# Shaping a nanobody against a NIPSNAP family protein

The target was a NIPSNAP family protein from Rhodobacterales: MLTCIIQYQIAHHKRAQFQTYARMWGEAIPRNGAELRGYFAPHEGSATLGYGIYDIPSLAEYEAYRARLAQDPLARAAFDLARDEQLLIREDRTFLHRIDRA

The starting nanobody, numbered sequentially like the target rather than by an antibody scheme, was: EVQLVESGGGTVQPGGSLRLSCEVSGTFSYLLRMGWDRQAPGKQRELVATITVFGRTKYADSVKGRFAISRDKDKNTVYLEMNNLKPEDTAVYYCDVDAYSLKTGKRTRSWGQGTQVTVSS

Modelled complex:
Amino acid sequence: MLTCIIQYQIAHHKRAQFQTYARMWGEAIPRNGAELRGYFAPHEGSATLGYGIYDIPSLAEYEAYRARLAQDPLARAAFDLARDEQLLIREDRTFLHRIDRA
Amino acid sequence: EVQLVESGGGTVQPGGSLRLSCEVSGTFSYLLRMGWDRQAPGKQRELVATITVFGRTKYADSVKGRFAISRDKDKNTVYLEMNNLKPEDTAVYYCDVDAYSLKTGKRTRSWGQGTQVTVSS
């Protein structure tokens, strides 16, 4: 099981757009086979860092998941929103394994 | 399903102004983009202006500086202010929306029935 952490640098004054974007991914991610842990918007500290976090069994499943997303009209709408609003300055994706508690 | 009701078309002399309205109603989860297209007789339908739900606008080169798209953020209504109208602006103007419904799982682009704008000499 892998955890994908997406770190977003949100464009200045685009927090409302990010909220809509995150809600769309809240539906699209689980229906395409990943386990959504959550989307997180800035609250205190940074005004522009946001996160999306989900679990997926393997990188092979991630590749299949990406192929399903490419055909999902909601995922496509989310991509279009981000482009049309110039929502994201940067998007960094990291795949991690969880270290279990002893 | 989305319903579009256009109004505000008419006949005006060159240099005149008109304001088009489009009221958007029905069931949808996300209203992604709204806009206006036009089709002159014997020509292909062309994009005139678009606005996102958050107010970001785009215009065809032929109308920049003369037309302004806006929306009422409390209603799902989109407007097109058309100034310094020219005979070349004569067309049927269509309101359009791009929307997604969680209920149907479909993304649809819908058009209204159109409103005639005539700029006559």
């Amino acid at each position: 099981m892998l955890t994908c952490i997406i770190q977003y640098q949100i464009a200045h004054h685009k927090r409302a757009q990010f909220q809509t974007y995150a809600r769309m991914w809240g539906e699209a991610i689980p229906r395409n086979g990943a386990e959504l842990r959550g989307y997180f918007a800035p609250h205190e500290g940074s005004a522009t860092l946001g996160y999306g976090i989900y679990d997926i069994p393997s990188l092979a499943e991630y590749e299949a998941y990406r192929a399903r997303l490419a055909q999902d009209p909601l995922a496509r709408a989310a991509f279009d929103l981000a482009r049309d609003e110039q929502l994201l300055i940067r998007e960094d994706r990291t795949f991690l394994h969880r270290i279990d508690r002893a | 399903e989305v319903q579009l009701v256009e109004s505000g078309g008419g006949t005006v002399q060159p240099g005149g102004s008109l304001r088009l309205s489009c009221e958007v109603s029905g069931t949808f989860s996300y209203l992604l983009r709204m806009g206006w297209d036009r089709q002159a007789p014997g020509k292909q339908r062309e994009l005139v202006a678009t606005i996102t739900v958050f107010g970001r606008t785009k215009y065809a080169d032929s109308v920049k500086g003369r037309f302004a798209i806006s929306r009422d953020k409390d209603k799902n209504t989109v407007y097109l202010e058309m100034n310094n109208l020219k005979p070349e602006d004569t067309a049927v103007y269509y309101c359009d929306v791009d929307a997604y419904s969680l209920k149907t799982g479909k993304r649809t682009r819908s058009w209204g029935q159109g409103t005639q704008v005539t700029v006559s000499s």

All structures and binding outcomes here were predicted, with no affinity measurements behind them.

## CDR1 and CDR3 against the target helices

The first variant changed the binder's Phe28 to Tyr in CDR1 and Gly105 to Gln in CDR3. Phe28 had no lasting target contact, and Gly105 only grazed target Pro73. The predicted outcome was a gain of affinity, and this became the parent sequence. Tyr28 remained uninvolved, while Gln105 brushed target Arg31 and Pro73, contacts too light to explain the gain.

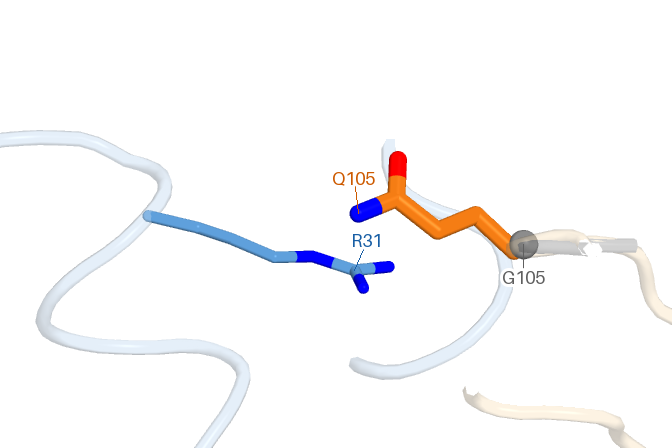
Gly105 to Gln near target Arg31, with the old side chain gray, the new one orange and target residues blue. Throughout, dashed lines are the polar contacts of just the one model drawn; the discussion ignores those that don't recur across predictions.

Next came Leu32 to Phe and Leu102 to Ser, whose leucines rested against target Ala77 and Glu27, respectively. Modelled binding went up, and both swaps were carried forward. Phe32 additionally reached target Met24, and Ser102 hydrogen-bonded to Glu27. A hydroxyl plausibly suited that carboxylate better than a hydrocarbon did, though either swap could have contributed.

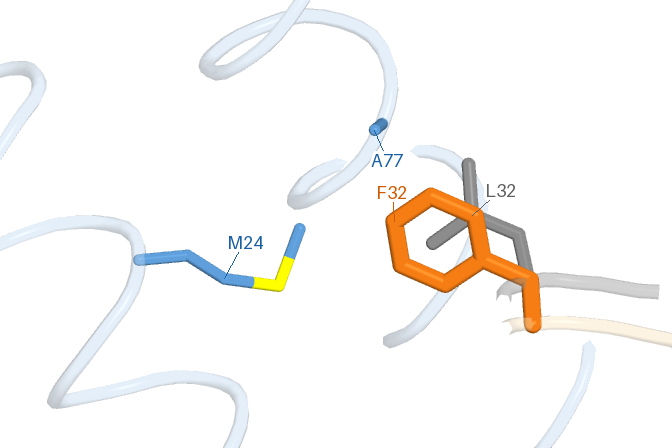
Leu32 to Phe beside target Met24 and Ala77.

Phe32 to Leu was paired with Arg33 to Lys, also in CDR1. Phe32 touched target Met24 and Ala77, while Arg33 had no regular partner. Expected binding was essentially unaltered, so the parent sequence stayed. Leu32 gave up Met24, and Lys33 formed a salt bridge with target Asp84, changes that may have offset each other.

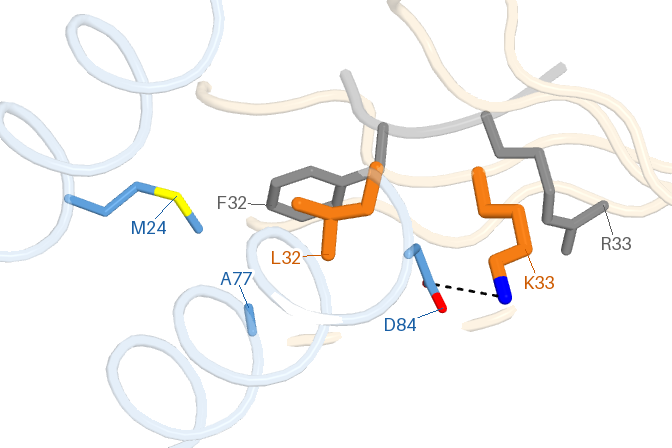
Phe32 to Leu and Arg33 to Lys, with target Met24, Ala77 and Asp84.

## The aromatic positions of CDR1 and CDR2

Consider Tyr30 to Phe with Phe54 to Trp. Tyr30, in CDR1, lay against target Thr20, Met24 and Leu74 and hydrogen-bonded to the Arg23 backbone. Phe54, in CDR2, covered target Ala16, Gln17, Thr20, Leu81 and Glu85. Predicted affinity was lowered. Phe30 lost the hydrogen bond and Thr20, while Trp54 reached nothing new. The missing hydroxyl or the bulkier ring may have been responsible.

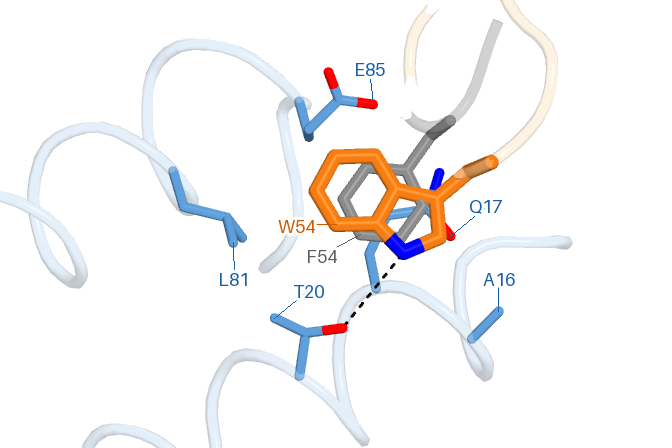
Phe54 to Trp among target Ala16, Gln17, Thr20, Leu81 and Glu85.

Another variant combined Phe54 to Lys, on that same patch, with Gln105 to Ser, where the glutamine leaned on target Arg31. The predicted outcome was a large loss of affinity. No reliable complex emerged. A flexible, charged lysine was probably a poor substitute for a flat ring, though the serine could have shared the blame.

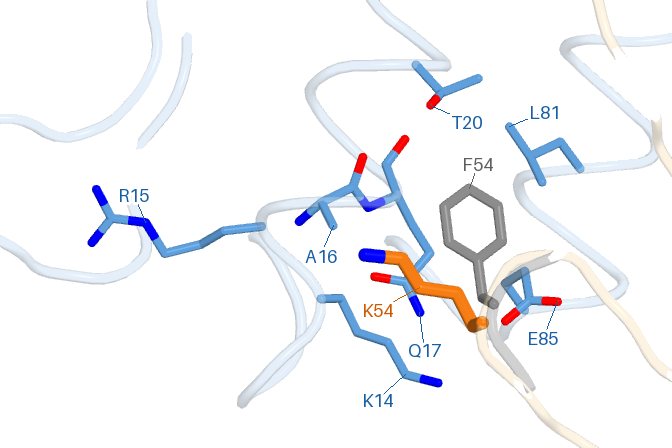
Phe54 to Lys laid onto the parent's pose, near target Ala16, Gln17, Thr20, Leu81 and Glu85.

Tyr30 to His and Phe32 to Leu altered both rings touching target Met24. Computed binding went down steeply. His30 gained a hydrogen bond to target Glu27 but lost Thr20 and the Arg23 backbone, while Leu32 kept only Ala77. Since Leu32 had been tolerated alongside Lys33, the smaller, more polar histidine was the likelier cause.

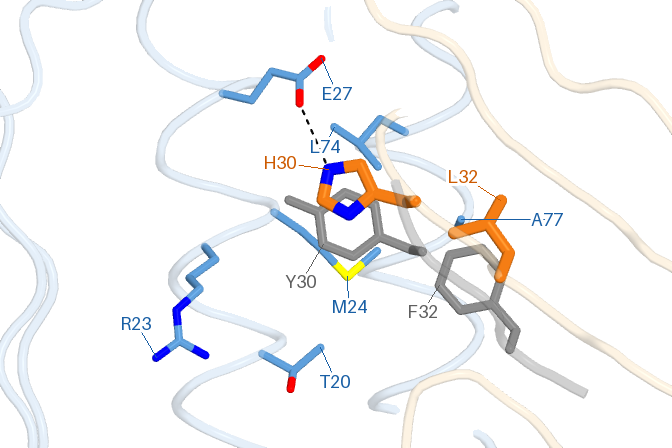
Tyr30 to His and Phe32 to Leu, with target Thr20, Arg23, Met24, Glu27, Leu74 and Ala77.

Tyr30 to Gln, again facing target Met24, came with Arg56 to Pro in CDR2. Arg56 had hydrogen-bonded to the target's Asp84 backbone and formed a salt bridge with Glu85. Expected binding was greatly diminished, and no dependable pose was found. Glutamine lacks a ring, and proline donates no hydrogen bonds and constrains the backbone, so both sites may have suffered.

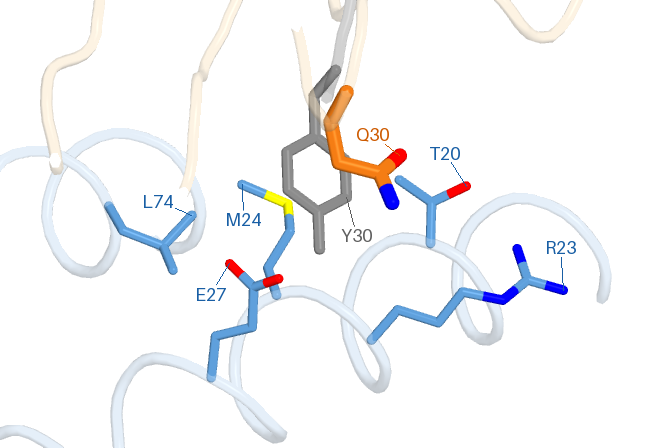
Tyr30 to Gln beside target Thr20, Arg23, Met24, Glu27 and Leu74.

## Around target Asp80, Asp84 and Glu85

Consider Phe32 to Leu and Arg33 to Lys again, now with Val53 to Asn in CDR2. Of the old residues, only Phe32 held the target, at Met24 and Ala77. Predicted affinity was raised, and this became the parent sequence. Leu32 kept Ala77, Lys33 paired with target Asp84, and Asn53 grazed target Glu85. The first two swaps alone had been neutral, so Asn53 made the difference in this background, although its faint contact did not explain why.

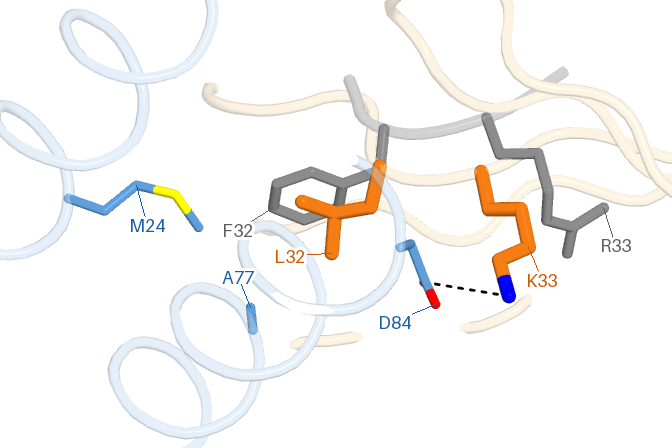
Phe32 to Leu and Arg33 to Lys, with target Met24, Ala77 and Asp84.

In CDR2, Thr52 to Ala accompanied Asn53 to Ser. Thr52 sat against target Asp84 and Glu85 and hydrogen-bonded to the latter, which Asn53 merely brushed. The predicted outcome was a loss of affinity. Both replacements made only glancing contacts. Losing the threonine hydroxyl was a plausible cause, but so was losing the asparagine.

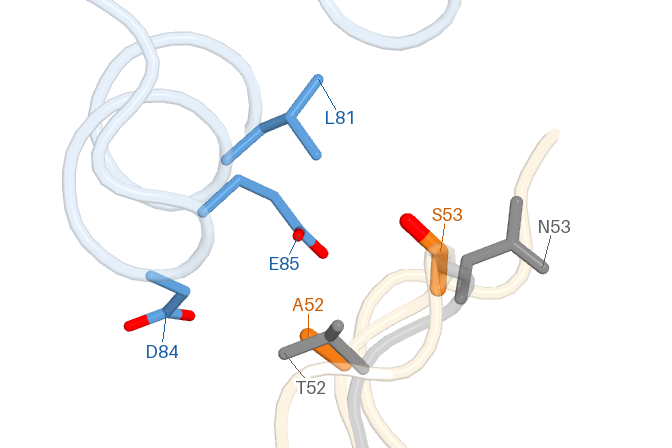
Thr52 to Ala and Asn53 to Ser near target Leu81, Asp84 and Glu85.

Phe54 to Val was combined with Arg107 to Asp in CDR3. Phe54 now covered target Ala16, Gln17 and Thr20, with its backbone bonded to Glu85. Arg107 touched target Ala77 and formed a salt bridge with Asp80. Modelled binding fell sharply, without a credible pose. Valine probably covered too little surface, and aspartate would have faced a like charge.

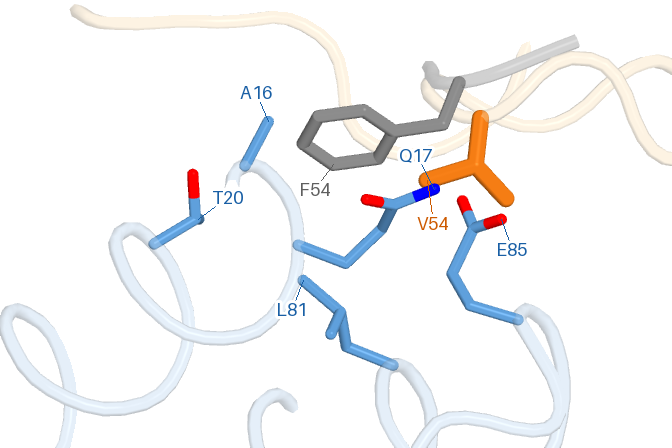
Phe54 to Val laid onto the parent's pose, among target Ala16, Gln17, Thr20, Leu81 and Glu85.

The next swaps were Tyr30 to Phe, Lys33 to Leu and Arg107 to His. Tyr30 lay on target Thr20, Met24 and Leu74, while the basic residues paired with target Asp84 and Asp80. Expected binding was much diminished, and the binder could not be placed reliably. Leucine is uncharged and histidine mostly so, which probably left both aspartates unpaired.

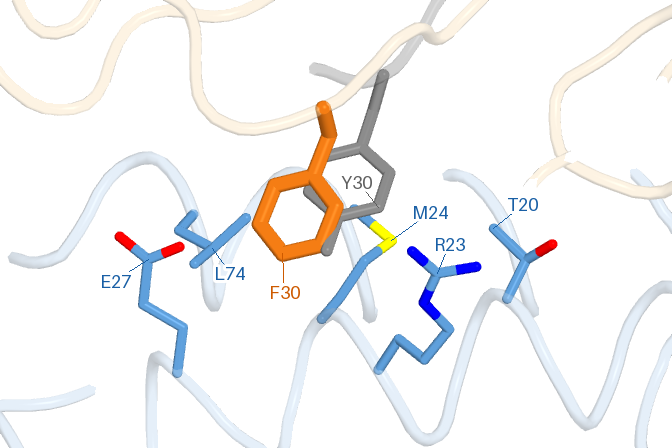
Tyr30 to Phe beside target Thr20, Arg23, Met24, Glu27 and Leu74.

Consider Lys33 to Tyr, at the salt bridge to target Asp84, with Phe54 to Tyr, over target Ala16, Gln17 and Thr20. Predicted affinity was greatly lowered. Tyr33 found no stable partner, whereas Tyr54 kept most contacts and hydrogen-bonded to Thr20. The lost salt bridge was the visible suspect, though burying a hydroxyl can also be costly.

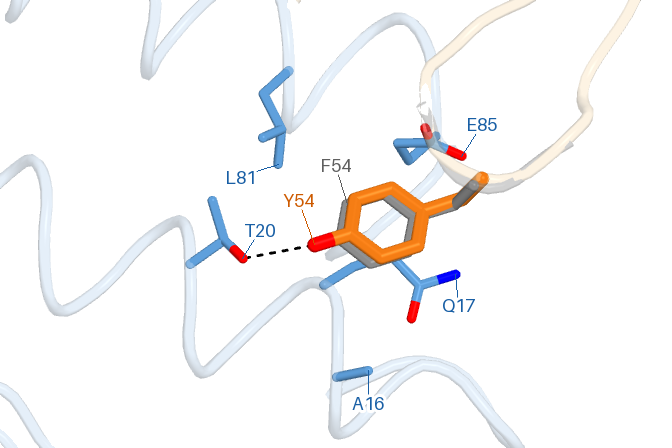
Phe54 to Tyr among target Ala16, Gln17, Thr20, Leu81 and Glu85.

## The rings of CDR2 and CDR3

Asn53 to Arg and Phe54 to Tyr, both beside target Glu85, were joined by Tyr100 to Arg in CDR3. Tyr100 had rested on target Pro73 and Leu74 and hydrogen-bonded to Arg31. The predicted outcome was a large loss of affinity. No trustworthy pose resulted. Among several possible causes, Arg100 would have brought positive charge toward Arg31.

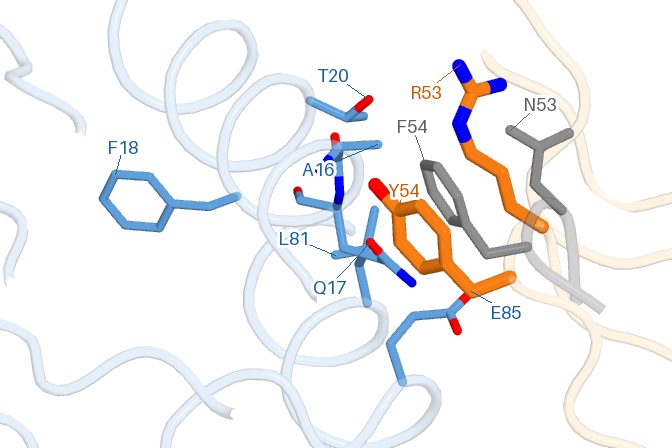
Asn53 to Arg and Phe54 to Tyr laid onto the parent's pose, near target Ala16, Gln17, Thr20 and Glu85.

Phe54 to Leu and Tyr100 to Val replaced the rings on target Ala16 and Pro73, respectively. Computed binding dropped steeply, and the pose was uncertain. Both replacements were hydrophobic, suggesting that size, shape or the tyrosine hydroxyl also mattered.

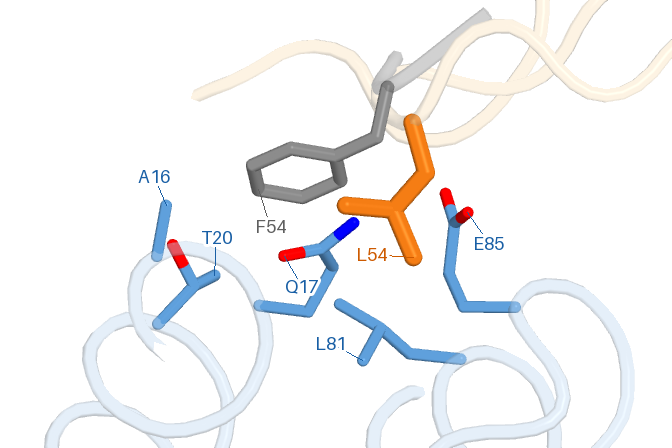
Phe54 to Leu laid onto the parent's pose, among target Ala16, Gln17, Thr20, Leu81 and Glu85.

## Around target Met24, Glu27 and Ala77

Tyr30 to Asp came with Ser102 to Arg. The tyrosine covered target Thr20, Met24 and Leu74, and the serine hydrogen-bonded to target Glu27. Expected binding was strongly diminished. Asp30 formed a salt bridge with target Arg23, and Arg102 another with Glu27. These apparently could not repay the lost ring packing, perhaps because charged groups must shed water to pair.

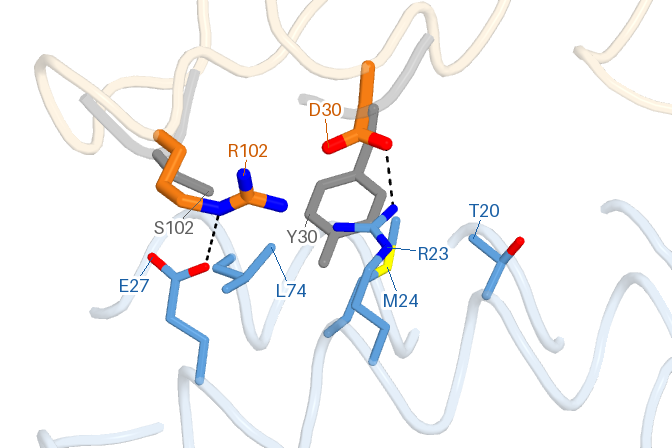
Tyr30 to Asp and Ser102 to Arg, with target Thr20, Arg23, Met24, Glu27 and Leu74.

Consider Tyr30 to Trp, Leu32 to Asn and Ser102 to Gly, at contacts with target Met24, Ala77 and Glu27, respectively. Predicted affinity was far lower, with no convincing complex. Tryptophan may have been too bulky and asparagine too polar, while glycine had no hydroxyl to offer.

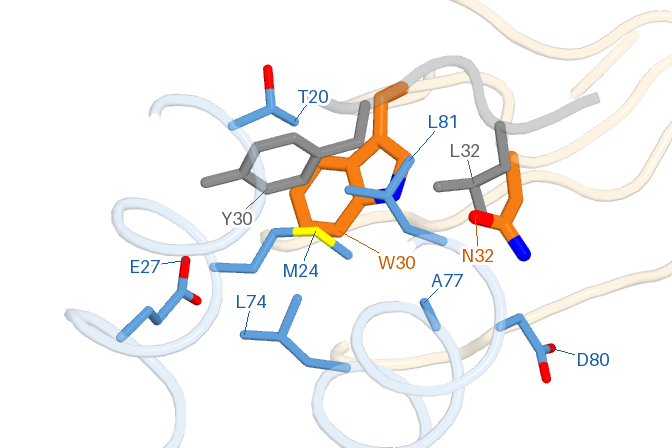
Tyr30 to Trp and Leu32 to Asn, near target Thr20, Met24, Leu74 and Ala77.

Leu32 to Val and Asn53 to Tyr changed the residues resting on target Ala77 and brushing target Glu85. The predicted outcome was a large loss of affinity. Val32 only skimmed Ala77 and Asp80, and Tyr53 made no lasting contact. Valine was probably too short, although losing Asn53 may also have counted.

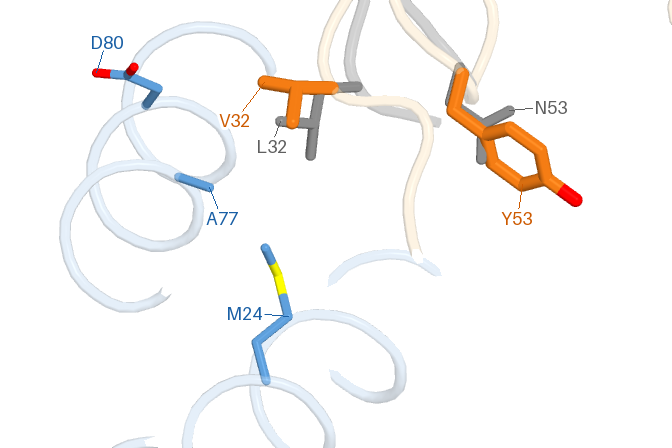
Leu32 to Val and Asn53 to Tyr, with target Met24, Ala77 and Asp80.

Tyr30 to Asp was also paired with Leu32 to Ile, at the neighboring contacts with target Met24 and Ala77. Modelled binding went down sharply, and no reliable pose emerged. Charge on a largely nonpolar patch was again a likely cause, leaving the effect of isoleucine unresolved.

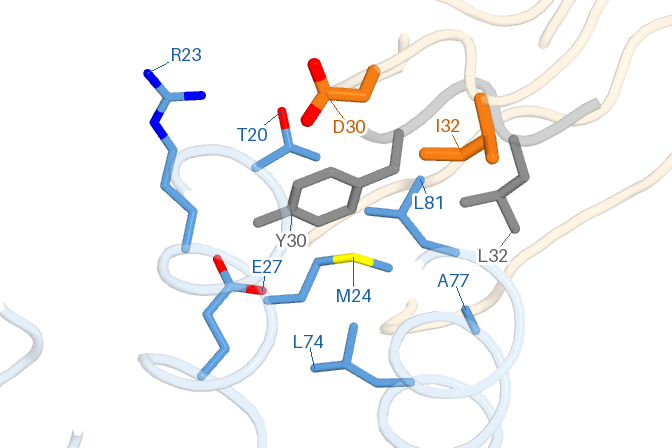
Tyr30 to Asp and Leu32 to Ile, near target Thr20, Met24, Leu74 and Ala77.

Tyr30 to Met, Arg56 to Asn and Ser102 to His were made together. Tyr30 covered target Thr20, Met24 and Leu74, and Ser102 bonded to target Glu27. Arg56, though near like-charged target Lys14, engaged Asp84, Glu85 and Gln86. Expected binding was greatly diminished. His102 still bonded to Glu27, but Met30 kept only Met24 and Asn56 only the Asp84 backbone. The reduced coverage probably explained the drop.

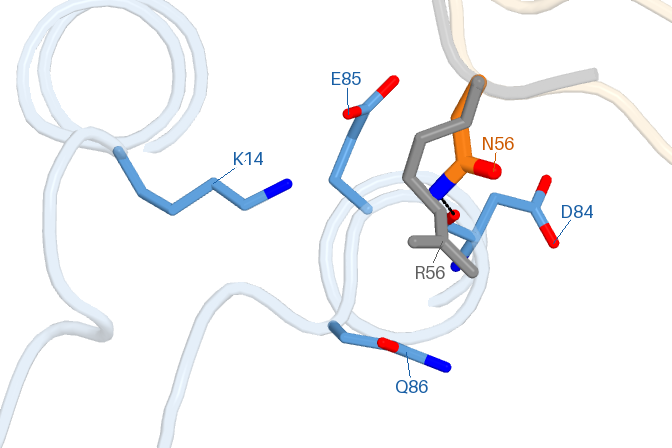
Arg56 to Asn beside target Lys14, Asp84, Glu85 and Gln86.

## What this target wants from a binder

The best design carried Phe28 to Tyr, Arg33 to Lys, Val53 to Asn, Leu102 to Ser and Gly105 to Gln. Its modelled interface was confident, and it was predicted to bind far better than the starting nanobody.

Its sequence was: EVQLVESGGGTVQPGGSLRLSCEVSGTYSYLLKMGWDRQAPGKQRELVATITNFGRTKYADSVKGRFAISRDKDKNTVYLEMNNLKPEDTAVYYCDVDAYSSKTQKRTRSWGQGTQVTVSS

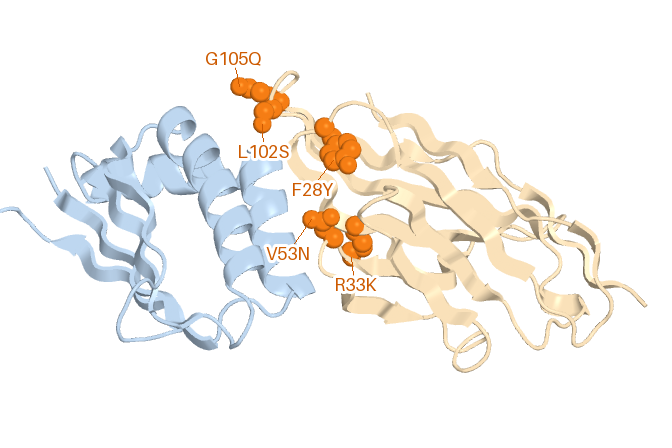
The final complex, with the target pale blue, the binder pale orange and side chains differing from the start as orange spheres.

The predictions favored three binder rings: Tyr30 on target Thr20, Met24 and Leu74; Phe54 on target Ala16, Gln17 and Thr20; and Tyr100 on target Pro73 and Leu74. Leucine or phenylalanine at binder position 32 suited target Ala77.

The target's acidic residues favored basic or hydrogen-bonding partners on the binder: Lys33 for Asp84, Arg107 for Asp80, Ser102 for Glu27, Thr52 for Glu85, and Arg56 along Asp84 to Gln86. Binder Asn53 also helped, for unclear reasons.

The predictions argued against replacing those rings, even with other aromatics, shrinking position 32 below leucine, removing the positive charges, or trading ring packing for salt bridges. Because swaps always came in groups, these preferences were firmest at positions 30 and 54, where many different replacements all accompanied weaker predicted binding.